# Side-chain replacements in a minibinder against an NADP-dependent oxidoreductase domain

A site built mostly from loops, with exposed nonpolar side chains lying among basic and amide groups, poses a mixed chemical problem: a binder must cover the greasy surface without leaving its polar neighbours short of partners. Here the site belongs to an NADP-dependent oxidoreductase domain-containing protein from Boreoeutheria, and the binder is a helical miniprotein of 63 residues.

Target sequence: MDPRRYVMELNDGNIIPVLGFGTAAPIEVSKHSVLRIESIDAGFRHFDSAIRSKIAEGIVERKDIFYTSKLWCTSHRPELVQQSLEESLRKVQLDYVDLYIIHFPMALKPSKERIPKDENGKVMYDTVDLCATWEAMEKCKDAGLAKSIGVSNFNHKQLEMILNKPGLKYKPVCTR

Starting binder sequence: DIFDLFLQVMERVDDDDNEETLVMLERLLDEIEDAIENGDDDNPEHYEYMADQVKDYIEEFRQ

Backbone model:
């Protein structure tokens, strides 16, 4: 990871700015005019609240915001990928995300619960082909719902599986 | 539940990269390795993945 660069070129050719915001900025640390909301789902509550308010009031323009949404483990089935992104977009009142990533490579059974468990308290894993999930991510980019798509917390084997996928249309941006 | 704990710790690593987080990583690794050793893992490949991720973060923290 290289969080100190002022601008990072994503492996799909898009540019991601490196931003810093006061004392609560993430380790990617940037003090530029472009606001990053990559932490909306990761707990930068100060930052998230301020950004949502400024967007609603029209003070901050969309082009000055870099918003990241993360696909949760219960939504890896290809038919759920775009639906999950559309729900996130509706909640934050945006038309697109700058980056949509697969949060973790492990799949869980679809559920309203964040970590579904059976009657014995065991986590309910799902069997989902990550390449099929990635194809659904590619469709989100093609639909204009995400400018860039990527993966997080993938090991080398998992990343190579995507990179060597027959018919790969877009290479994943890797965070972390 | 180890998977639940793993996710909580991974989210904390993203937010707070401090000594308390390192302690949580080390405790989590002990629990994962104990589960593997005792055969108390319902999906060994997932437990090995989690252990490897936690080890990588511990190593990064100590550098």
């Amino acid at each position: 990871m290289d969080p100190r660069r002022y601008v990072m070129e994503l492996n799909d050719g898009n540019i991601i700015p490196v931003l810093g915001f006061g004392t609560a900025a993430p380790i990617e640390v940037s003090k530029h005019s472009v606001l990053r909301i990559e932490s909306i789902d990761a707990g930068f509550r100060h930052f998230d609240s301020a950004i949502r308010s400024k967007i609603a009031e029209g003070i901050v323009e969309r082009k000055d915001i870099f918003y990241t949404s993360k696909l949760w483990c219960t939504s890896h089935r290809p038919e759920l990928v775009q639906q999950s992104l559309e729900e996130s977009l509706r909640k934050v009142q945006l038309d697109y995300v700058d980056l949509y990533i697969i949060h973790f490579p492990m799949a869980l059974k679809p559920s309203k619960e964040r970590i579904p468990k059976d009657e014995n308290g065991k986590v309910m894993y799902d069997t989902v082909d990550l390449c099929a999930t990635w194809e659904a991510m590619e469709k989100c980019k093609d639909a204009g719902l995400a400018k860039s798509i990527g993966v997080s917390n993938f090991n080398h084997k998992q990343l190579e599986m995507i990179l060597n996928k027959p018919g790969l249309k877009y290479k994943p941006v890797c965070t972390r | 539940d180890i998977f639940d704990l793993f996710l909580q710790v991974m989210e904390r690593v993203d937010d707070d990269d401090n000594e308390e987080t390192l302690v949580m990583l080390e405790r989590l690794l002990d629990e994962i390795e104990d589960a593997i050793e005792n055969g108390d893992d319902d999906n060994p490949e997932h437990y090995e993945y989690m252990a490897d991720q936690v080890k990588d973060y511990i190593e990064e923290f100590r550098q």

All structures are predicted, and every effect described reflects a computed assessment of the interface rather than a measurement.

At the start, Phe3, Phe6, Leu7 and Met10 of binder helix 1 cover a nonpolar patch that includes target Trp72, Phe104, Met106 and Ile115. On binder helix 3, His46, Tyr49 and Tyr57 reach target residues including Tyr125, Pro105 and Arg176, respectively. Each step modifies the parent, meaning the best design so far, and its replacements are carried forward only if the modelled interface improves.

## The contact faces of helices 1 and 3

Step 1 puts isoleucine in place of binder Leu7, which rests against target Trp72, Phe104 and Ile115, and glutamate in place of Asp52, which has no stable partner. The modelled interface improves, and both replacements enter the parent. Ile7 keeps the Trp72 and Phe104 contacts, Glu52 hydrogen-bonds to target Asn155, and binder Phe3 now reaches target Tyr125. The longer acid plausibly spans a gap that aspartate cannot, although either replacement could be responsible.

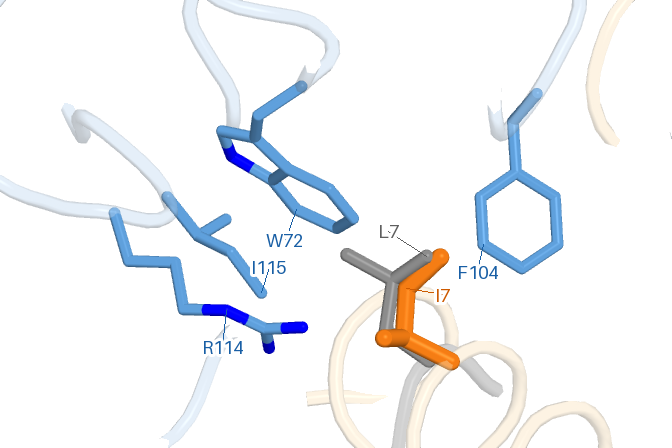
Isoleucine (orange) in place of binder Leu7 (gray), with target Trp72, Phe104, Arg114 and Ile115 in blue. Here and below, any dashes link polar atoms that lie close in one sampled model; only those that persist from model to model count as bonds in the text.

Step 2 introduces tyrosine in place of binder Asp1, which grazes target Lys117, and valine in place of Tyr49, which lies against target Pro105, Met106 and Gln158 and hydrogen-bonds to the Asn153 backbone. The modelled interface deteriorates sharply. Tyr1 finds no lasting contact and Val49 only brushes target Asn155 and Gln158, though binder Gln53 and Tyr57 pick up Asn153. Losing the ring and hydroxyl at position 49 is the likelier cause.

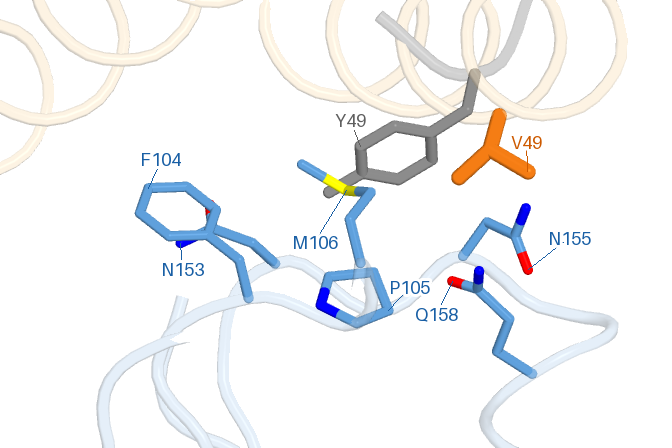
Valine in place of binder Tyr49, near target Pro105, Met106, Asn153 and Gln158.

In step 3, the binder has tyrosine in place of Phe6, which contacts target Phe104 and Met106, and alanine in place of Asp42, which lightly touches target Lys122. Here the modelled interface deteriorates. Tyr6 keeps the same neighbours, Ala42 has none, and binder Glu52 loses its hydrogen bond to target Asn155. A hydroxyl may be unwelcome on this nonpolar patch, but its effect cannot be separated from that of the lost acid.

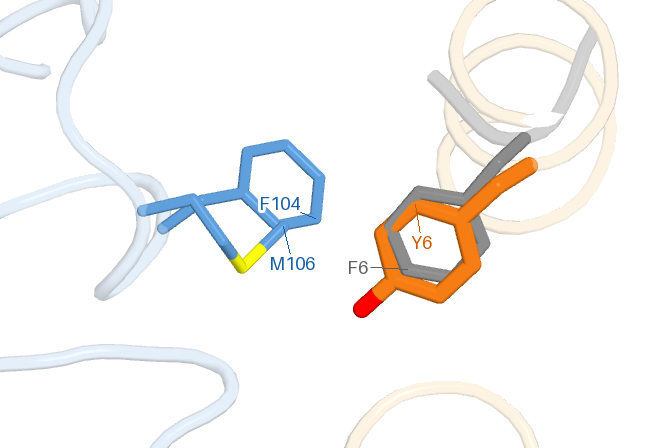
Tyrosine in place of binder Phe6, beside target Phe104 and Met106.

Step 4 combines aspartate in place of binder Glu11, which forms a salt bridge with target Arg114, and glutamate in place of Asp14, which scarcely reaches target Lys70 and Arg176. The modelled interface is essentially unchanged. Asp11 retains its bridge, while Glu14 pairs with Lys70 and hydrogen-bonds to target His103. Binder Ile7 and Tyr57 also gain target Ile115 and Asn153, respectively. Shortening residue 11 might offset these gains, but the contacts do not explain the result.

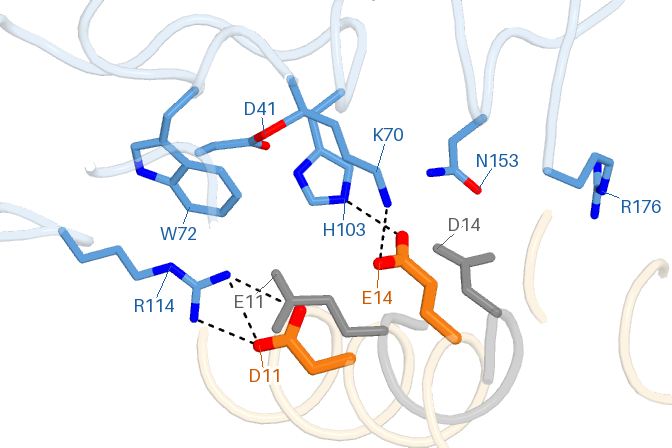
Aspartate in place of binder Glu11 and glutamate in place of Asp14, with target Lys70, His103, Arg114 and Arg176.

Step 5 makes a single replacement, leucine in place of binder Phe3, whose ring sits among target Met106, Leu108, Ile115, Val123 and Tyr125. The modelled interface improves, making this design the parent. Leu3 touches only Leu108, Val123 and Tyr125; binder Ile7 gains target Ile115, and binder Asn43 leaves Tyr125. The smaller side chain may let helix 1 settle more comfortably, which would make fit more important than the number of neighbours.

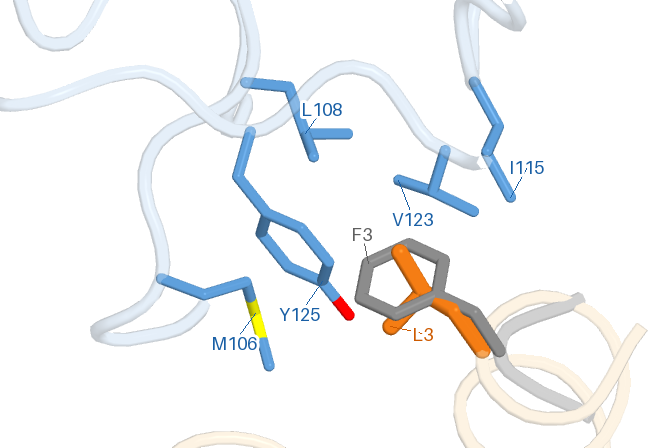
Leucine in place of binder Phe3, among target Met106, Leu108, Ile115, Val123 and Tyr125.

Step 6 pairs aspartate in place of binder Glu11, the partner of target Arg114, with valine in place of Tyr49, still engaged with target Pro105, Met106, Asn153 and Gln158. A large deterioration of the modelled interface follows. Asp11 trades its salt bridge for a hydrogen bond to target His103, Val49 makes only glancing contacts, and binder Leu3 loses target Tyr125. The valine, shared with step 2, is the main suspect.

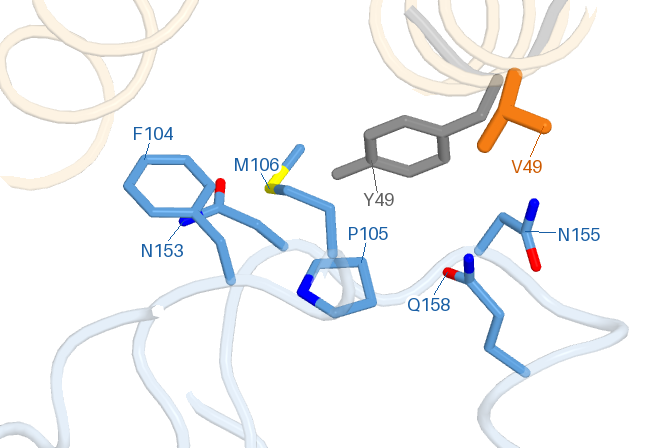
Valine in place of binder Tyr49, with target Pro105, Met106, Asn153, Asn155 and Gln158.

Step 7 sets threonine in place of the same binder Tyr49 and isoleucine in place of Asp42, which in this parent forms a salt bridge with target Lys122. The modelled interface deteriorates severely. Ile42 merely skims Lys122, Thr49 hardly reaches target Asn155 and Gln158, and binder Leu3 again loses target Tyr125. A hydroxyl on a short side chain apparently cannot stand in for tyrosine's reach and flat surface, though position 49 has not been changed alone.

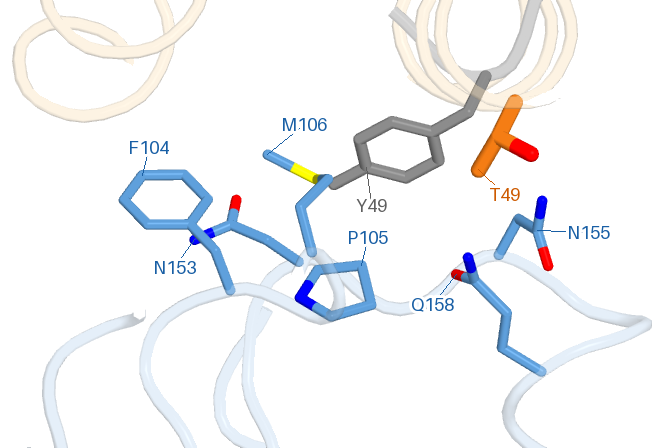
Threonine in place of binder Tyr49, near target Pro105, Met106, Asn153 and Gln158.

Step 8 puts glutamate in place of binder Asp14, in marginal contact with target Arg176, and isoleucine in place of Gln53, which grazes target Asn153, Phe154 and Asn155. With this pair the modelled interface improves, and both are kept. Glu14 forms a salt bridge with target Lys70 and both lies against and hydrogen-bonds to His103, while Ile53 rests on Asn155. Binder Glu11 and Glu52 add packing against His103 and Asn155, respectively, and binder Tyr57 hydrogen-bonds to Asn153. Glutamate's reach and isoleucine's packing may both help, but Glu14 brought no net gain in step 4 and cannot take sole credit.

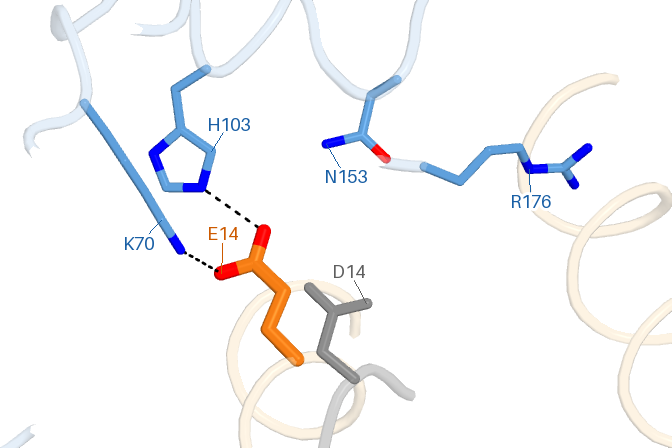
Glutamate in place of binder Asp14, with target Lys70, His103, Asn153 and Arg176.

Step 9 introduces arginine in place of binder Ile7, which sits against target Trp72 and Ile115, and glutamate in place of Asp56, which just reaches target Arg176. The modelled interface deteriorates drastically, and the binder can no longer be placed reliably. A probable reason is that arginine brings positive charge into a nonpolar patch close to target Arg114.

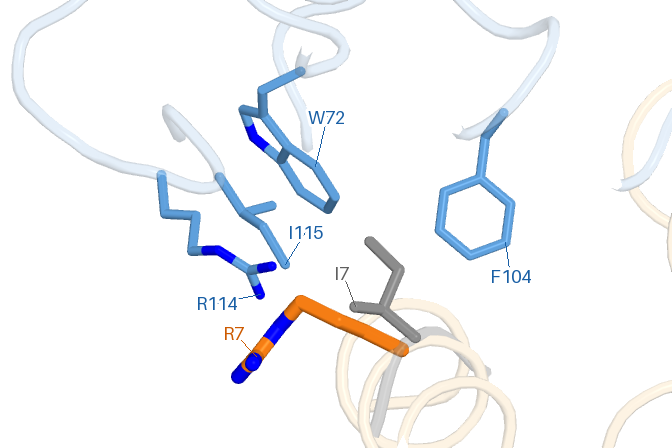
Arginine in place of binder Ile7, overlaid on the parent's pose, with target Trp72, Phe104, Arg114 and Ile115.

## The binder's periphery

Step 10 puts tyrosine in place of binder Pro44, which begins helix 3 and makes no consistent target contact. The modelled interface stays much the same. Tyr44 also finds no partner, presumably because it is too distant, and the salt bridge from binder Asp42 to target Lys122 disappears at no evident cost.

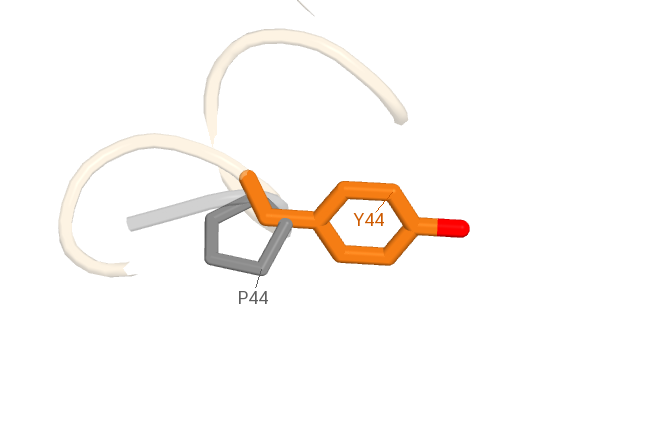
Tyrosine in place of binder Pro44, with no target residue near enough to draw.

Step 11 has alanine in place of binder Asp15, a helix 1 residue without a regular partner on the target. Little changes in the modelled interface. Ala15 is equally unengaged, suggesting that this charge contributes little.

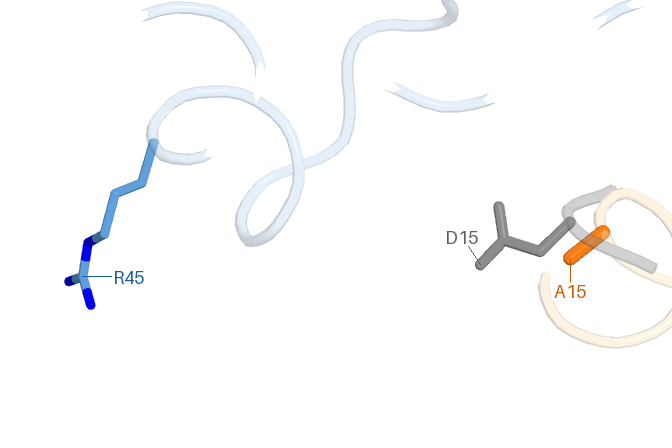
Alanine in place of binder Asp15, with target Arg45.

In step 12, asparagine stands in place of binder Asp40, a loop residue clear of the target. The modelled interface holds level. Asn40 makes no stable contact, and binder Asp42 again loses target Lys122, so that bridge appears dispensable.

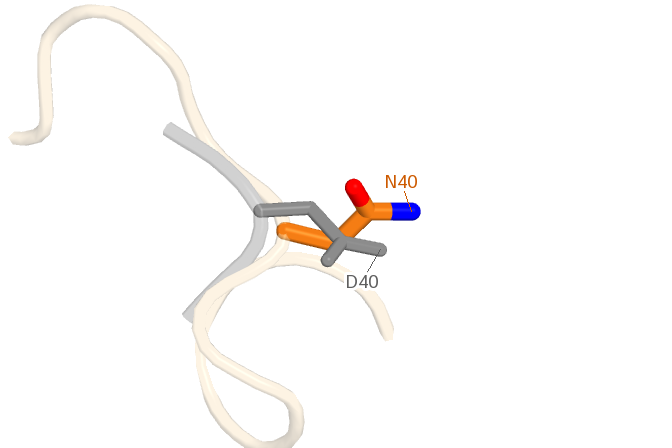
Asparagine in place of binder Asp40, with no target residue within drawing range.

## Polar contacts and the edges of the nonpolar patch

Step 13 puts tyrosine in place of binder Glu14, the partner of target Lys70 and His103, and asparagine in place of Glu52, the partner of target Asn155. The modelled interface deteriorates greatly. Tyr14 hydrogen-bonds to target Glu38 and lies against it, Lys70 and Arg176. Asn52 is left without contact, while binder Asn43 regains target Tyr125. The new packing seemingly fails to compensate for the acids' polar interactions, though either loss could dominate.

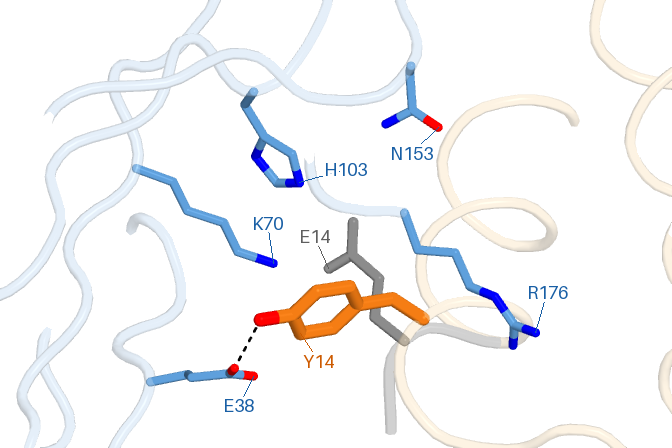
Tyrosine in place of binder Glu14, with target Glu38, Lys70, His103 and Arg176.

Step 14 uses glutamine in place of both binder Leu3, which contacts target Leu108, Val123 and Tyr125, and Glu14, which engages target Lys70 and His103. The modelled interface deteriorates steeply, leaving no dependable placement from which to read contacts. A polar amide among nonpolar residues and a missing charge opposite Lys70 are both plausible causes.

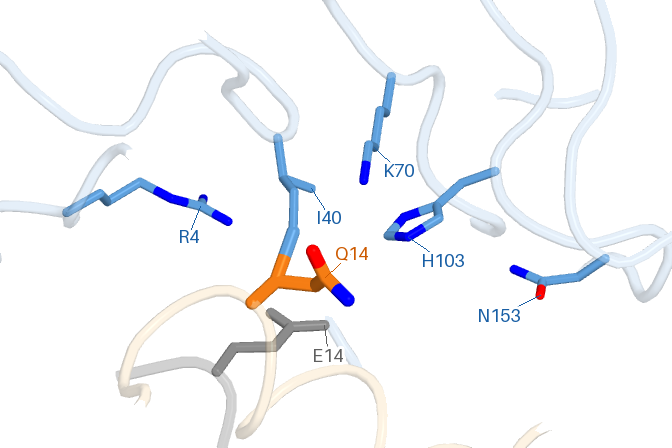
Glutamine in place of binder Glu14, with target Lys70, His103 and Asn153.

Step 15 combines alanine in place of binder Asp15 with arginine in place of Lys55; neither original residue holds a target contact. No appreciable shift in the modelled interface results. The new side chains also stay free of the target, which probably explains the tolerance.

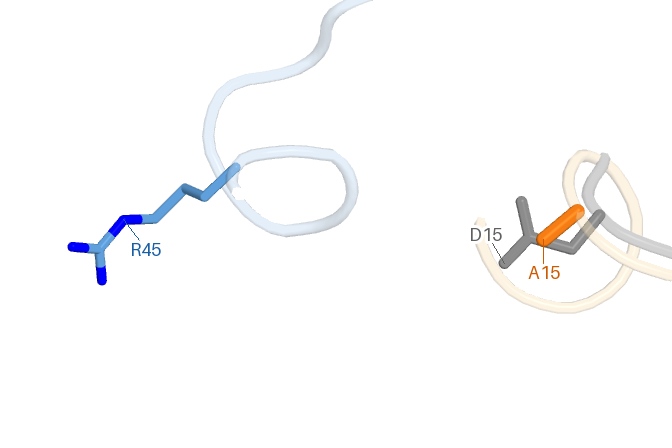
Alanine in place of binder Asp15, shown alongside target Arg45.

Step 16 joins alanine in place of binder Asp15 with tyrosine in place of Pro44, both at positions without steady partners. The modelled interface remains comparable to the parent's. Neither new residue engages the target, consistent with their behaviour separately.

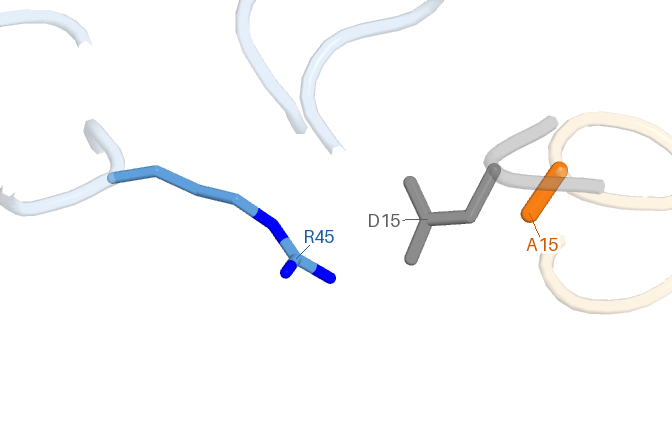
Target Arg45 and alanine in place of binder Asp15.

Step 17 puts glutamine in place of binder Asp1, which brushes target Lys117 and Val123, and glutamate in place of Ile53, which rests on target Asn155. The modelled interface deteriorates. Gln1 has no lasting contact and Glu53 lies against target Asn153 instead. Binder Glu52 loses its packing against Asn155, while binder Asn43 regains target Tyr125. A second acid beside Glu52 may suit this spot less than a nonpolar group, although the terminal replacement could contribute.

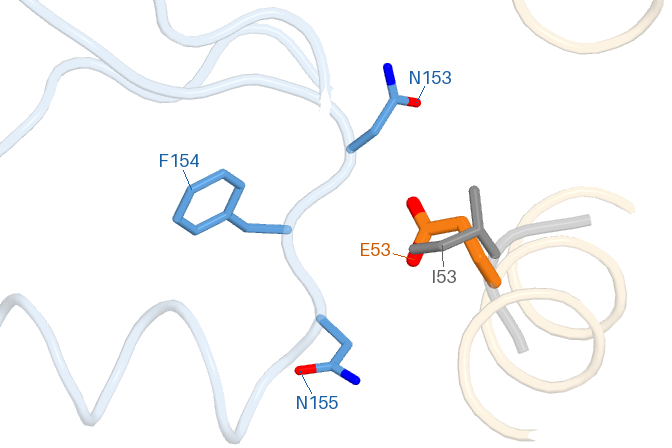
Glutamate in place of binder Ile53, with target Asn153, Phe154 and Asn155.

## The interface as a whole

The best design is the parent produced in step 8, which differs from the start by Leu3, Ile7, Glu14, Glu52 and Ile53. Its modelled interface is greatly improved over the starting one and is predicted with confidence.

Final binder sequence: DILDLFIQVMERVEDDDNEETLVMLERLLDEIEDAIENGDDDNPEHYEYMAEIVKDYIEEFRQ

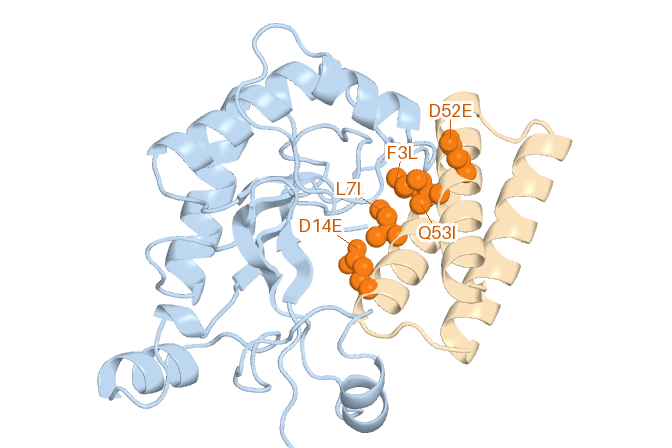
The final complex, with the target pale blue, the binder pale orange and the side chains that differ from the start as orange spheres.

On binder helix 1, the predictions favor a nonpolar face: leucine rather than phenylalanine at position 3 against target Leu108, Val123 and Tyr125, Phe6 and Met10 against target Phe104, and Ile7 against target Trp72 and Ile115. Acids border this face, with binder Asp4, Glu11 and Glu14 meeting target Lys117, Arg114 and Lys70, respectively.

On helix 3, they favor tyrosine at position 49, long enough to cover target Pro105 and Met106 and reach the Asn153 backbone, together with a long acid at 52 and a nonpolar residue at 53 beside target Asn155. Binder His46 meets target Tyr125, and binder Tyr57 and Glu60 meet target Arg176, though these positions, like 4 and 10, are untested.

The predictions disfavor short side chains at binder position 49, added polarity or charge at 3, 6 and 7, removal of the acids at 14 and 52, and an acid at 53, with each warning resting on paired replacements. Changes at 15, 40, 44 and 55, which lack steady target contacts, are expected to offer little.